# Mutating a nanobody against a cold-shock protein

The target is a member of the cold-shock DNA-binding protein family.

Target sequence: MATGTVKWFNSTKGFGFIQPDNGGRDVFLHISAVERAGLAAPADGQKVSYEEQSGRDGRTSAEQLAYE

Starting nanobody, numbered sequentially along the chain: QVQLVESGGGLVQAGGSLRLSCAASGSLSGLVLMGWYRQAPGKQRELVAVILSDGGLWYADSVEGRSTISSDNAKNTVYLQLSSLKPEDTAVYYCNAFLQNLRRPGGKLDYWGQGTQVTVSS

The predicted pose of the binder on its target:
Amino acid sequence: MATGTVKWFNSTKGFGFIQPDNGGRDVFLHISAVERAGLAAPADGQKVSYEEQSGRDGRTSAEQLAYE
Amino acid sequence: QVQLVESGGGLVQAGGSLRLSCAASGSLSGLVLMGWYRQAPGKQRELVAVILSDGGLWYADSVEGRSTISSDNAKNTVYLQLSSLKPEDTAVYYCNAFLQNLRRPGGKLDYWGQGTQVTVSS
């Protein structure tokens, strides 16, 4: 489980990025992860917890999103 | 400053394959991602696949397992290989380049191609 802050999110484009608390690279957040969690679209600055998903070929995207 | 030109669309029977290409010209300084969107008649444009500047990949559930996004850095070209095509995949496919504006913190630059039509017949 990782924590971070939504750097920005654009509902029209359907994605945004999370800035990890540990200072690593920004994490891709797709709107489907927000929908699967049953959450409203996050505002910039929203504190979140998430799992980094290792998808095929080195994917780094957020899953299991929760607002803090 | 960035121009994107899509190609590779066309008419294909269900079960077929197409490779879409997106050639980029101009400065890609600050590139965050390149991606493919599609818009079917009467529907909102949706994100299909993304290649991040660090090589990370993302795919929409609707094309997972049936698509591959890749890049050829020597040609500044991004590809979307579509296979096992279904009539529901019929749409105009748009290439997008999304960049950080390096001169303004928090600023974003967004470039679109003209689109290429994919039509899947049954």

Every structure and binding effect described here is a computational prediction, not a measurement.

## CDR3 and the patch around target W8

The first mutant carries K108M in the binder's CDR3, where the lysine rests against target W8. With this mutation, the binder is predicted to bind much as before, so the parent sequence, meaning the best design so far, stays unchanged. Methionine only grazes W8, and a salt bridge between binder D54 and target R25 disappears. Trading one flexible chain for another seems to offer little here.

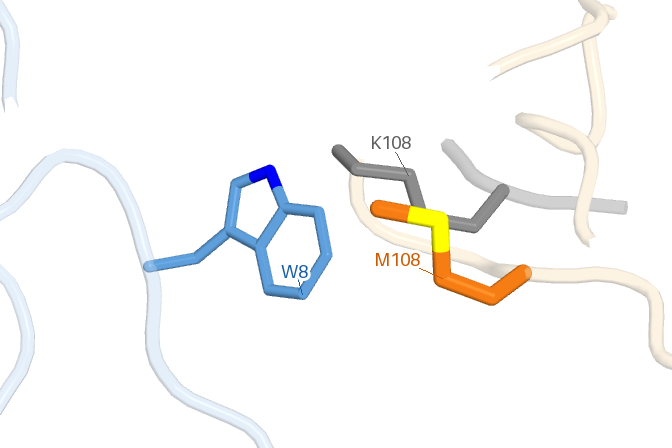
K108M beside target W8, with the old side chain in gray, the new one in orange and the target in blue. Throughout, dashed lines are the polar contacts of just the one model drawn; the text goes by what most predictions agree on, which may be fewer bonds.

F98Y adds a hydroxyl to a CDR3 ring that lies against target W8, K13 and F15. One would expect this mutant to bind about as tightly as the parent sequence, which keeps F98. Tyrosine preserves the packing and adds a hydrogen bond to target N10, while binder Y37 gains one to K13. Such bonds may only repay the cost of taking polar groups out of water.

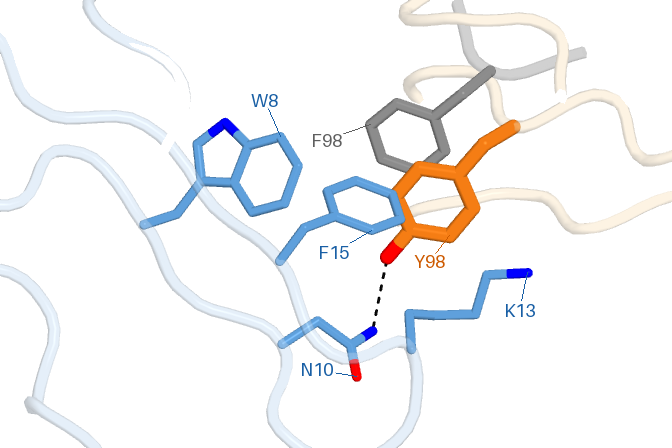
F98Y with target W8, N10, K13 and F15.

## Along CDR2

D54E lengthens the binder aspartate that touches target R25 and forms a salt bridge with it. The prediction is no gain, no loss, and D54 stays. Glutamate still touches R25 but loses the bridge, which suggests that this charge pair contributes little in the starting design.

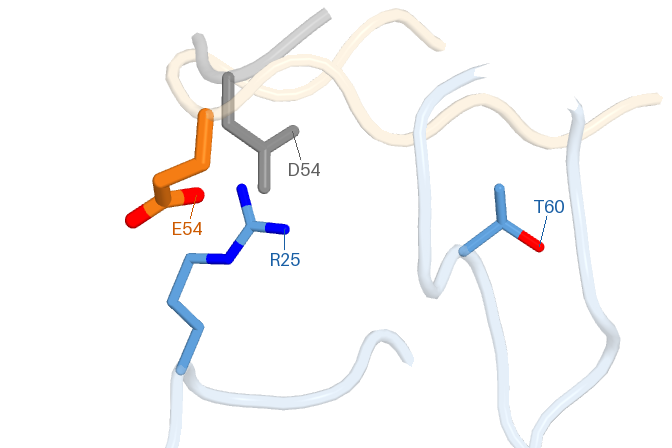
D54E with target R25 and T60.

L57M changes a binder leucine that only brushes target R56 and D57. Modelled binding is about the same, so the leucine remains. Methionine makes similarly faint contact, now with target T60, and probably neither side chain is buried enough to matter.

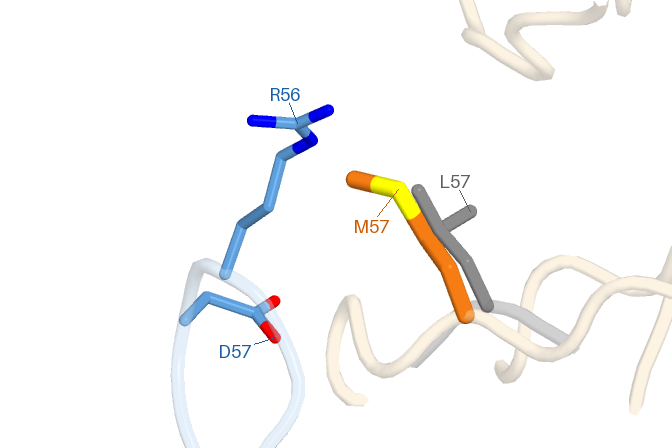
L57M with target R56 and D57.

W58N puts a small amide in place of the binder tryptophan that covers target F28 and H30. This mutant is expected to bind more weakly than the parent sequence and is set aside. It cannot be placed on the target with confidence, so its contacts are unknown. The likely cost is the loss of a broad ring surface that asparagine cannot supply.

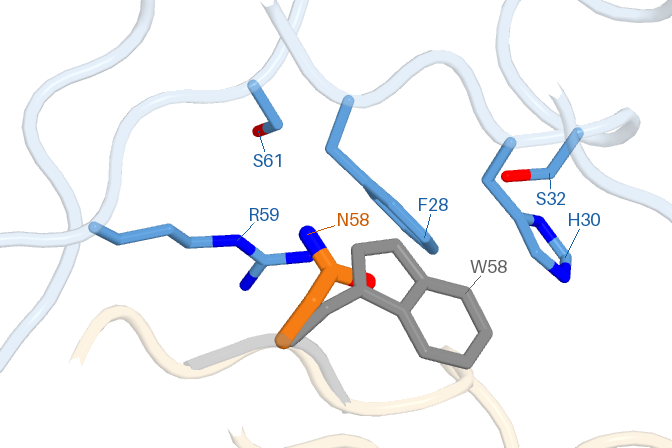
W58N laid onto the earlier design's pose, with target F28, H30, S32, R59 and S61.

## Facing the target's aromatic rings

K108F gives the binder an aromatic ring where its lysine meets target W8. This one is a keeper: predicted binding is far better, and the mutant becomes the parent sequence. Phenylalanine also lies against W8, and its flat, rigid face probably suits the indole better than lysine or methionine does. Elsewhere, binder Y37 gains a hydrogen bond to target K13, binder D54 a backbone hydrogen bond to target R25, and binder E64 a salt bridge with target R59. Part of the benefit may therefore come from the whole interface settling differently.

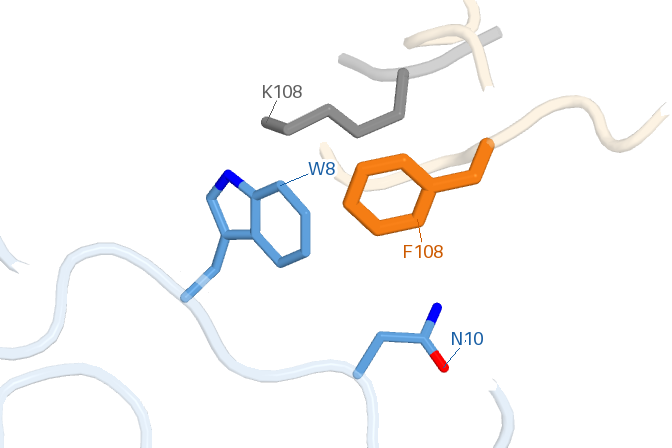
K108F with target W8 and N10.

L52F enlarges the CDR2 leucine that sits against target F17 and F28. The binder is now predicted to bind less readily, so L52 stays. The ring keeps both contacts and reaches target R59, but binder D54 turns from target R25 to R59, and binder E64 loses its bridge to R59. The extra bulk appears to disturb its neighbours.

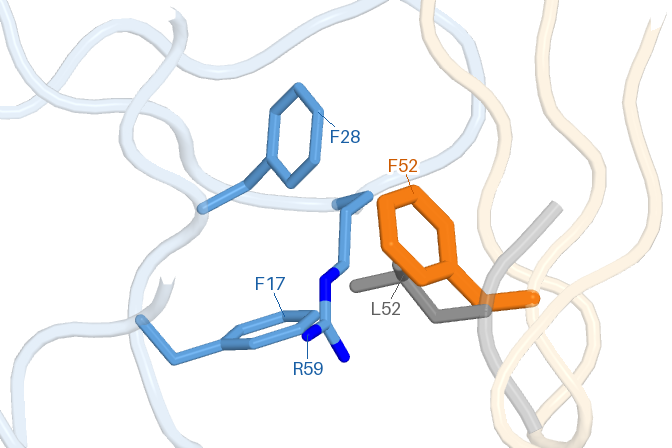
L52F with target F17, F28 and R59.

## CDR3 at target K13 and W8

D110T removes the charge from a binder residue that leans on target K13 and forms a salt bridge with it. One would expect far weaker binding than for the parent sequence, and the mutation is discarded. Threonine still touches K13 but cannot pair with its charge. The bonds that binder Y37, D54 and E64 gained with K108F also vanish, suggesting that this salt bridge helps position the whole binder.

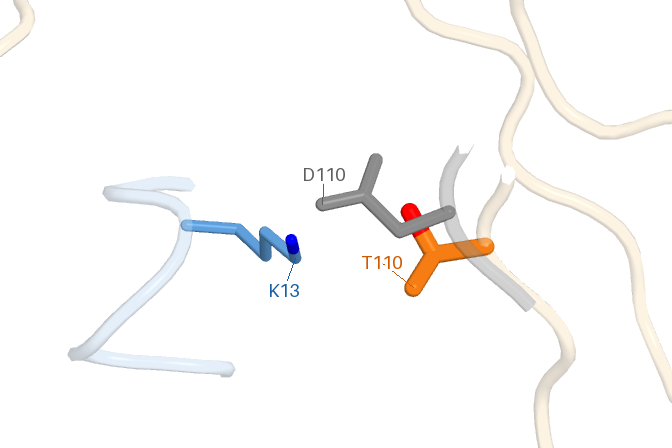
D110T with target K13.

N96K replaces a binder asparagine that hydrogen-bonds to the same target lysine. This mutant is dropped, as its computed binding is far worse. No reliable pose emerges, but a plausible cause is that a longer, positive side chain crowds and repels K13 while depriving it of a partner.

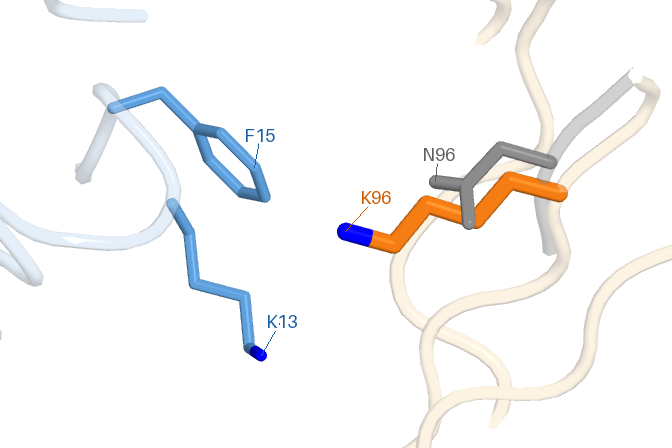
N96K with target K13 and F15.

F108L swaps the binder ring on target W8 for a branched aliphatic group. With leucine here, the binder is predicted to bind far less readily, and F108 is retained. Leucine makes no lasting contact with the target, and the backbone hydrogen bond between binder D54 and target R25 is lost. Taken with K108M, this suggests that hydrophobicity is not enough and that W8 favors a flat partner.

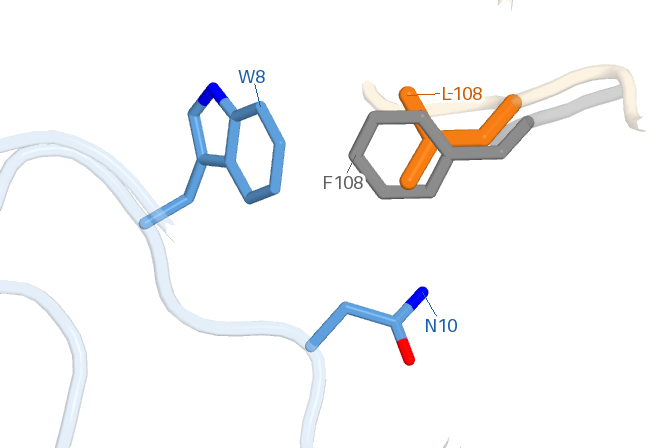
F108L with target W8 and N10.

## CDR2 between target R25 and T60

G56R adds a long, charged side chain where the binder's glycine only skims target T60. One would expect this mutant to bind more tightly, and it becomes the parent sequence, carrying K108F with it. The arginine lies against target R25 and T60 and hydrogen-bonds to the backbone of target D26. Binder L57 also gains contact with target R59, although binder D54 loses its backbone hydrogen bond to R25. The new packing and bonding apparently outweigh the cost of bringing two arginines close together.

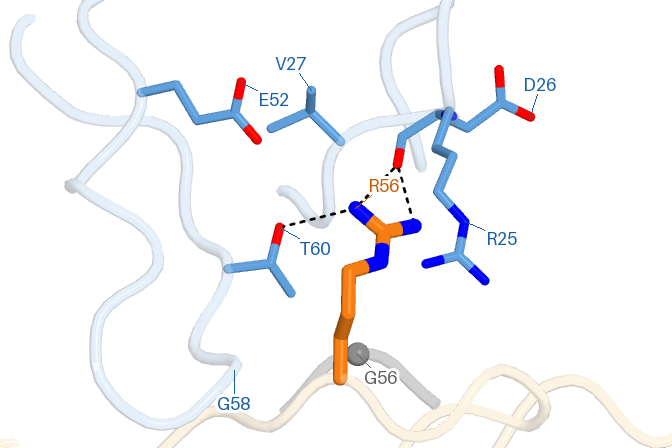
G56R with target R25, D26, V27, E52, G58 and T60.

## Around target W8 and F28

F108Y adds a hydroxyl to the binder ring resting on target W8. Predicted binding is worse, so the mutant is dropped. Tyrosine stays against W8 and even hydrogen-bonds to it, and binder V50 makes firmer contact with target F28, but binder V32 loses its contact with W8. The hydroxyl may disturb the fit around the indole or be costly to bury.

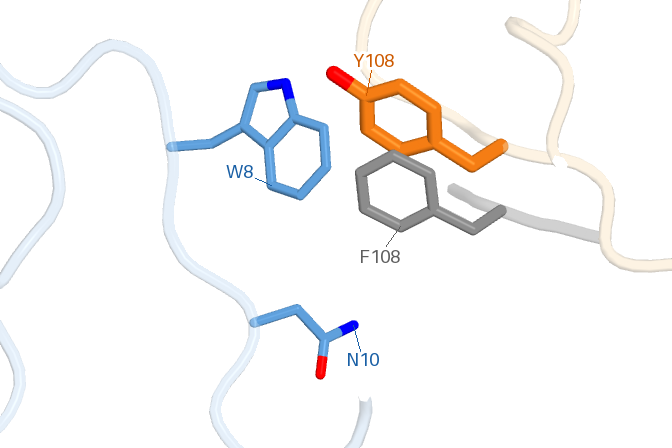
F108Y with target W8 and N10.

V50P changes a CDR2 valine that is only in light contact with target F28. The binder is now predicted to bind more readily, and V50P joins the parent sequence. Proline touches F28 just as lightly, so its own contacts do not explain the gain. Binder L47 now meets target H30, while binder Y37 settles against target K13 and shifts its hydrogen bond to that residue's backbone. Proline may act indirectly by adjusting how the framework sits.

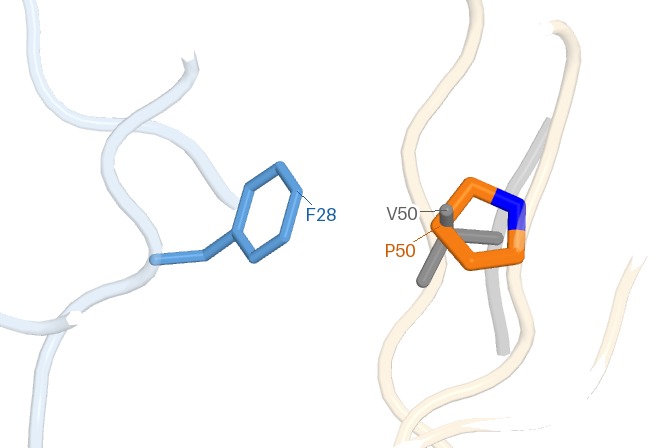
V50P with target F28.

F98V shrinks the binder residue that spans target W8, K13 and F15. This mutant is expected to bind far more weakly than the parent sequence and is not kept. Its position on the target is uncertain. Since tyrosine is tolerated here, the site probably needs the reach of an aromatic ring.

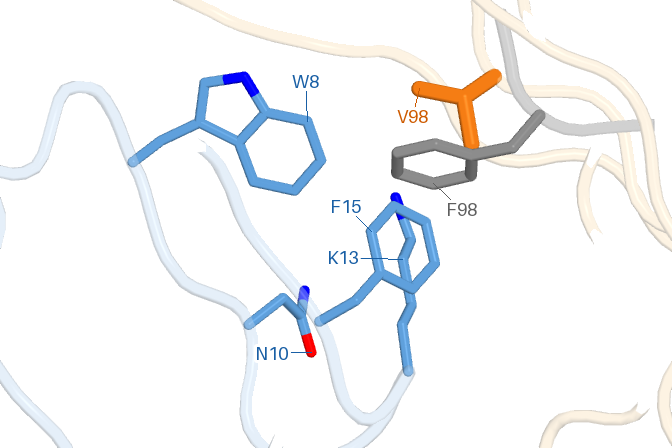
F98V with target W8, N10, K13 and F15.

## CDR2 against the target's strands

R56N shortens the binder arginine that contacts target R25, T60 and the D26 backbone, and removes its charge. The mutant is dropped, with far worse predicted binding. Asparagine hydrogen-bonds to the T60 backbone but gives up the arginine's contacts. Also lost are binder L47's contact with target H30, binder D54's salt bridge with target R25, and the backbone hydrogen bond between binder L57 and target G58. As the comparison with glycine also suggests, reach seems to matter more here than avoiding a like charge.

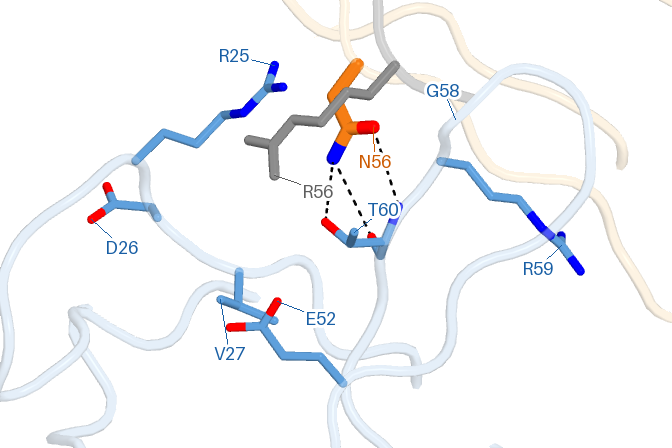
R56N with target R25, D26, G58, T60 and nearby residues.

L52Y places a phenol ring where the binder's leucine meets target F17 and F28. The binder is now predicted to bind far less readily, so leucine stays. There is no trustworthy pose to inspect. Phenylalanine also fares poorly here, which points to limited room, and the hydroxyl may add a penalty for burying a polar group.

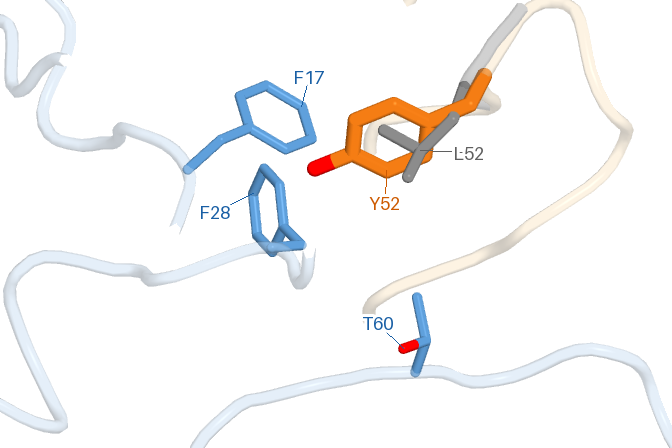
L52Y laid onto the earlier design's pose, with target F17, F28 and T60.

## The whole interface

The best design combines V50P, G56R and K108F. It is predicted to bind far better than the starting nanobody, and its interface is modelled with confidence.

Final sequence: QVQLVESGGGLVQAGGSLRLSCAASGSLSGLVLMGWYRQAPGKQRELVAPILSDGRLWYADSVEGRSTISSDNAKNTVYLQLSSLKPEDTAVYYCNAFLQNLRRPGGFLDYWGQGTQVTVSS

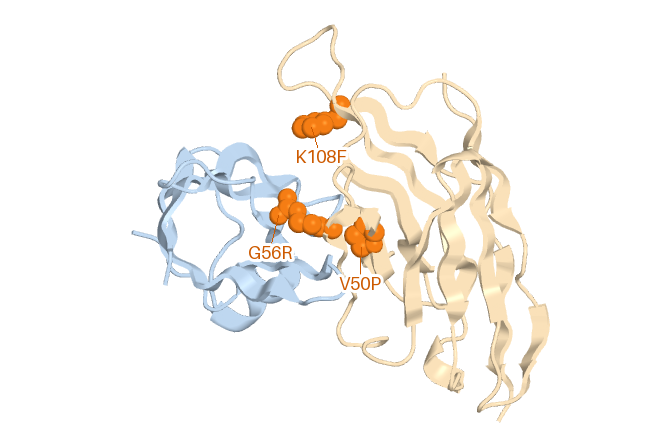
The final complex, with the target in pale blue, the binder in pale orange and the side chains changed by V50P, G56R and K108F as orange spheres.

The predictions favor a binder that covers the target's aromatic residues with well-fitted side chains. That means phenylalanine at binder position 108 against target W8, and phenylalanine or tyrosine at 98 across target W8, K13 and F15. In CDR2, it means tryptophan at 58 over target F28 and H30, and leucine at 52 against target F17 and F28.

Around this core, they favor giving target K13 an acidic partner at binder position 110 and a neutral hydrogen-bonding partner at 96. They also favor a long arginine at binder position 56 that reaches the target's backbone, and proline at 50, whose benefit appears indirect.

The changes to avoid, on these predictions, are removing the binder's rings at 58, 98 or 108, adding a ring at 52 or a hydroxyl at 108, shortening 56, neutralizing 110, and placing a positive charge at 96. An added hydrogen bond does not by itself improve modelled binding, so judge each new contact together with what it displaces.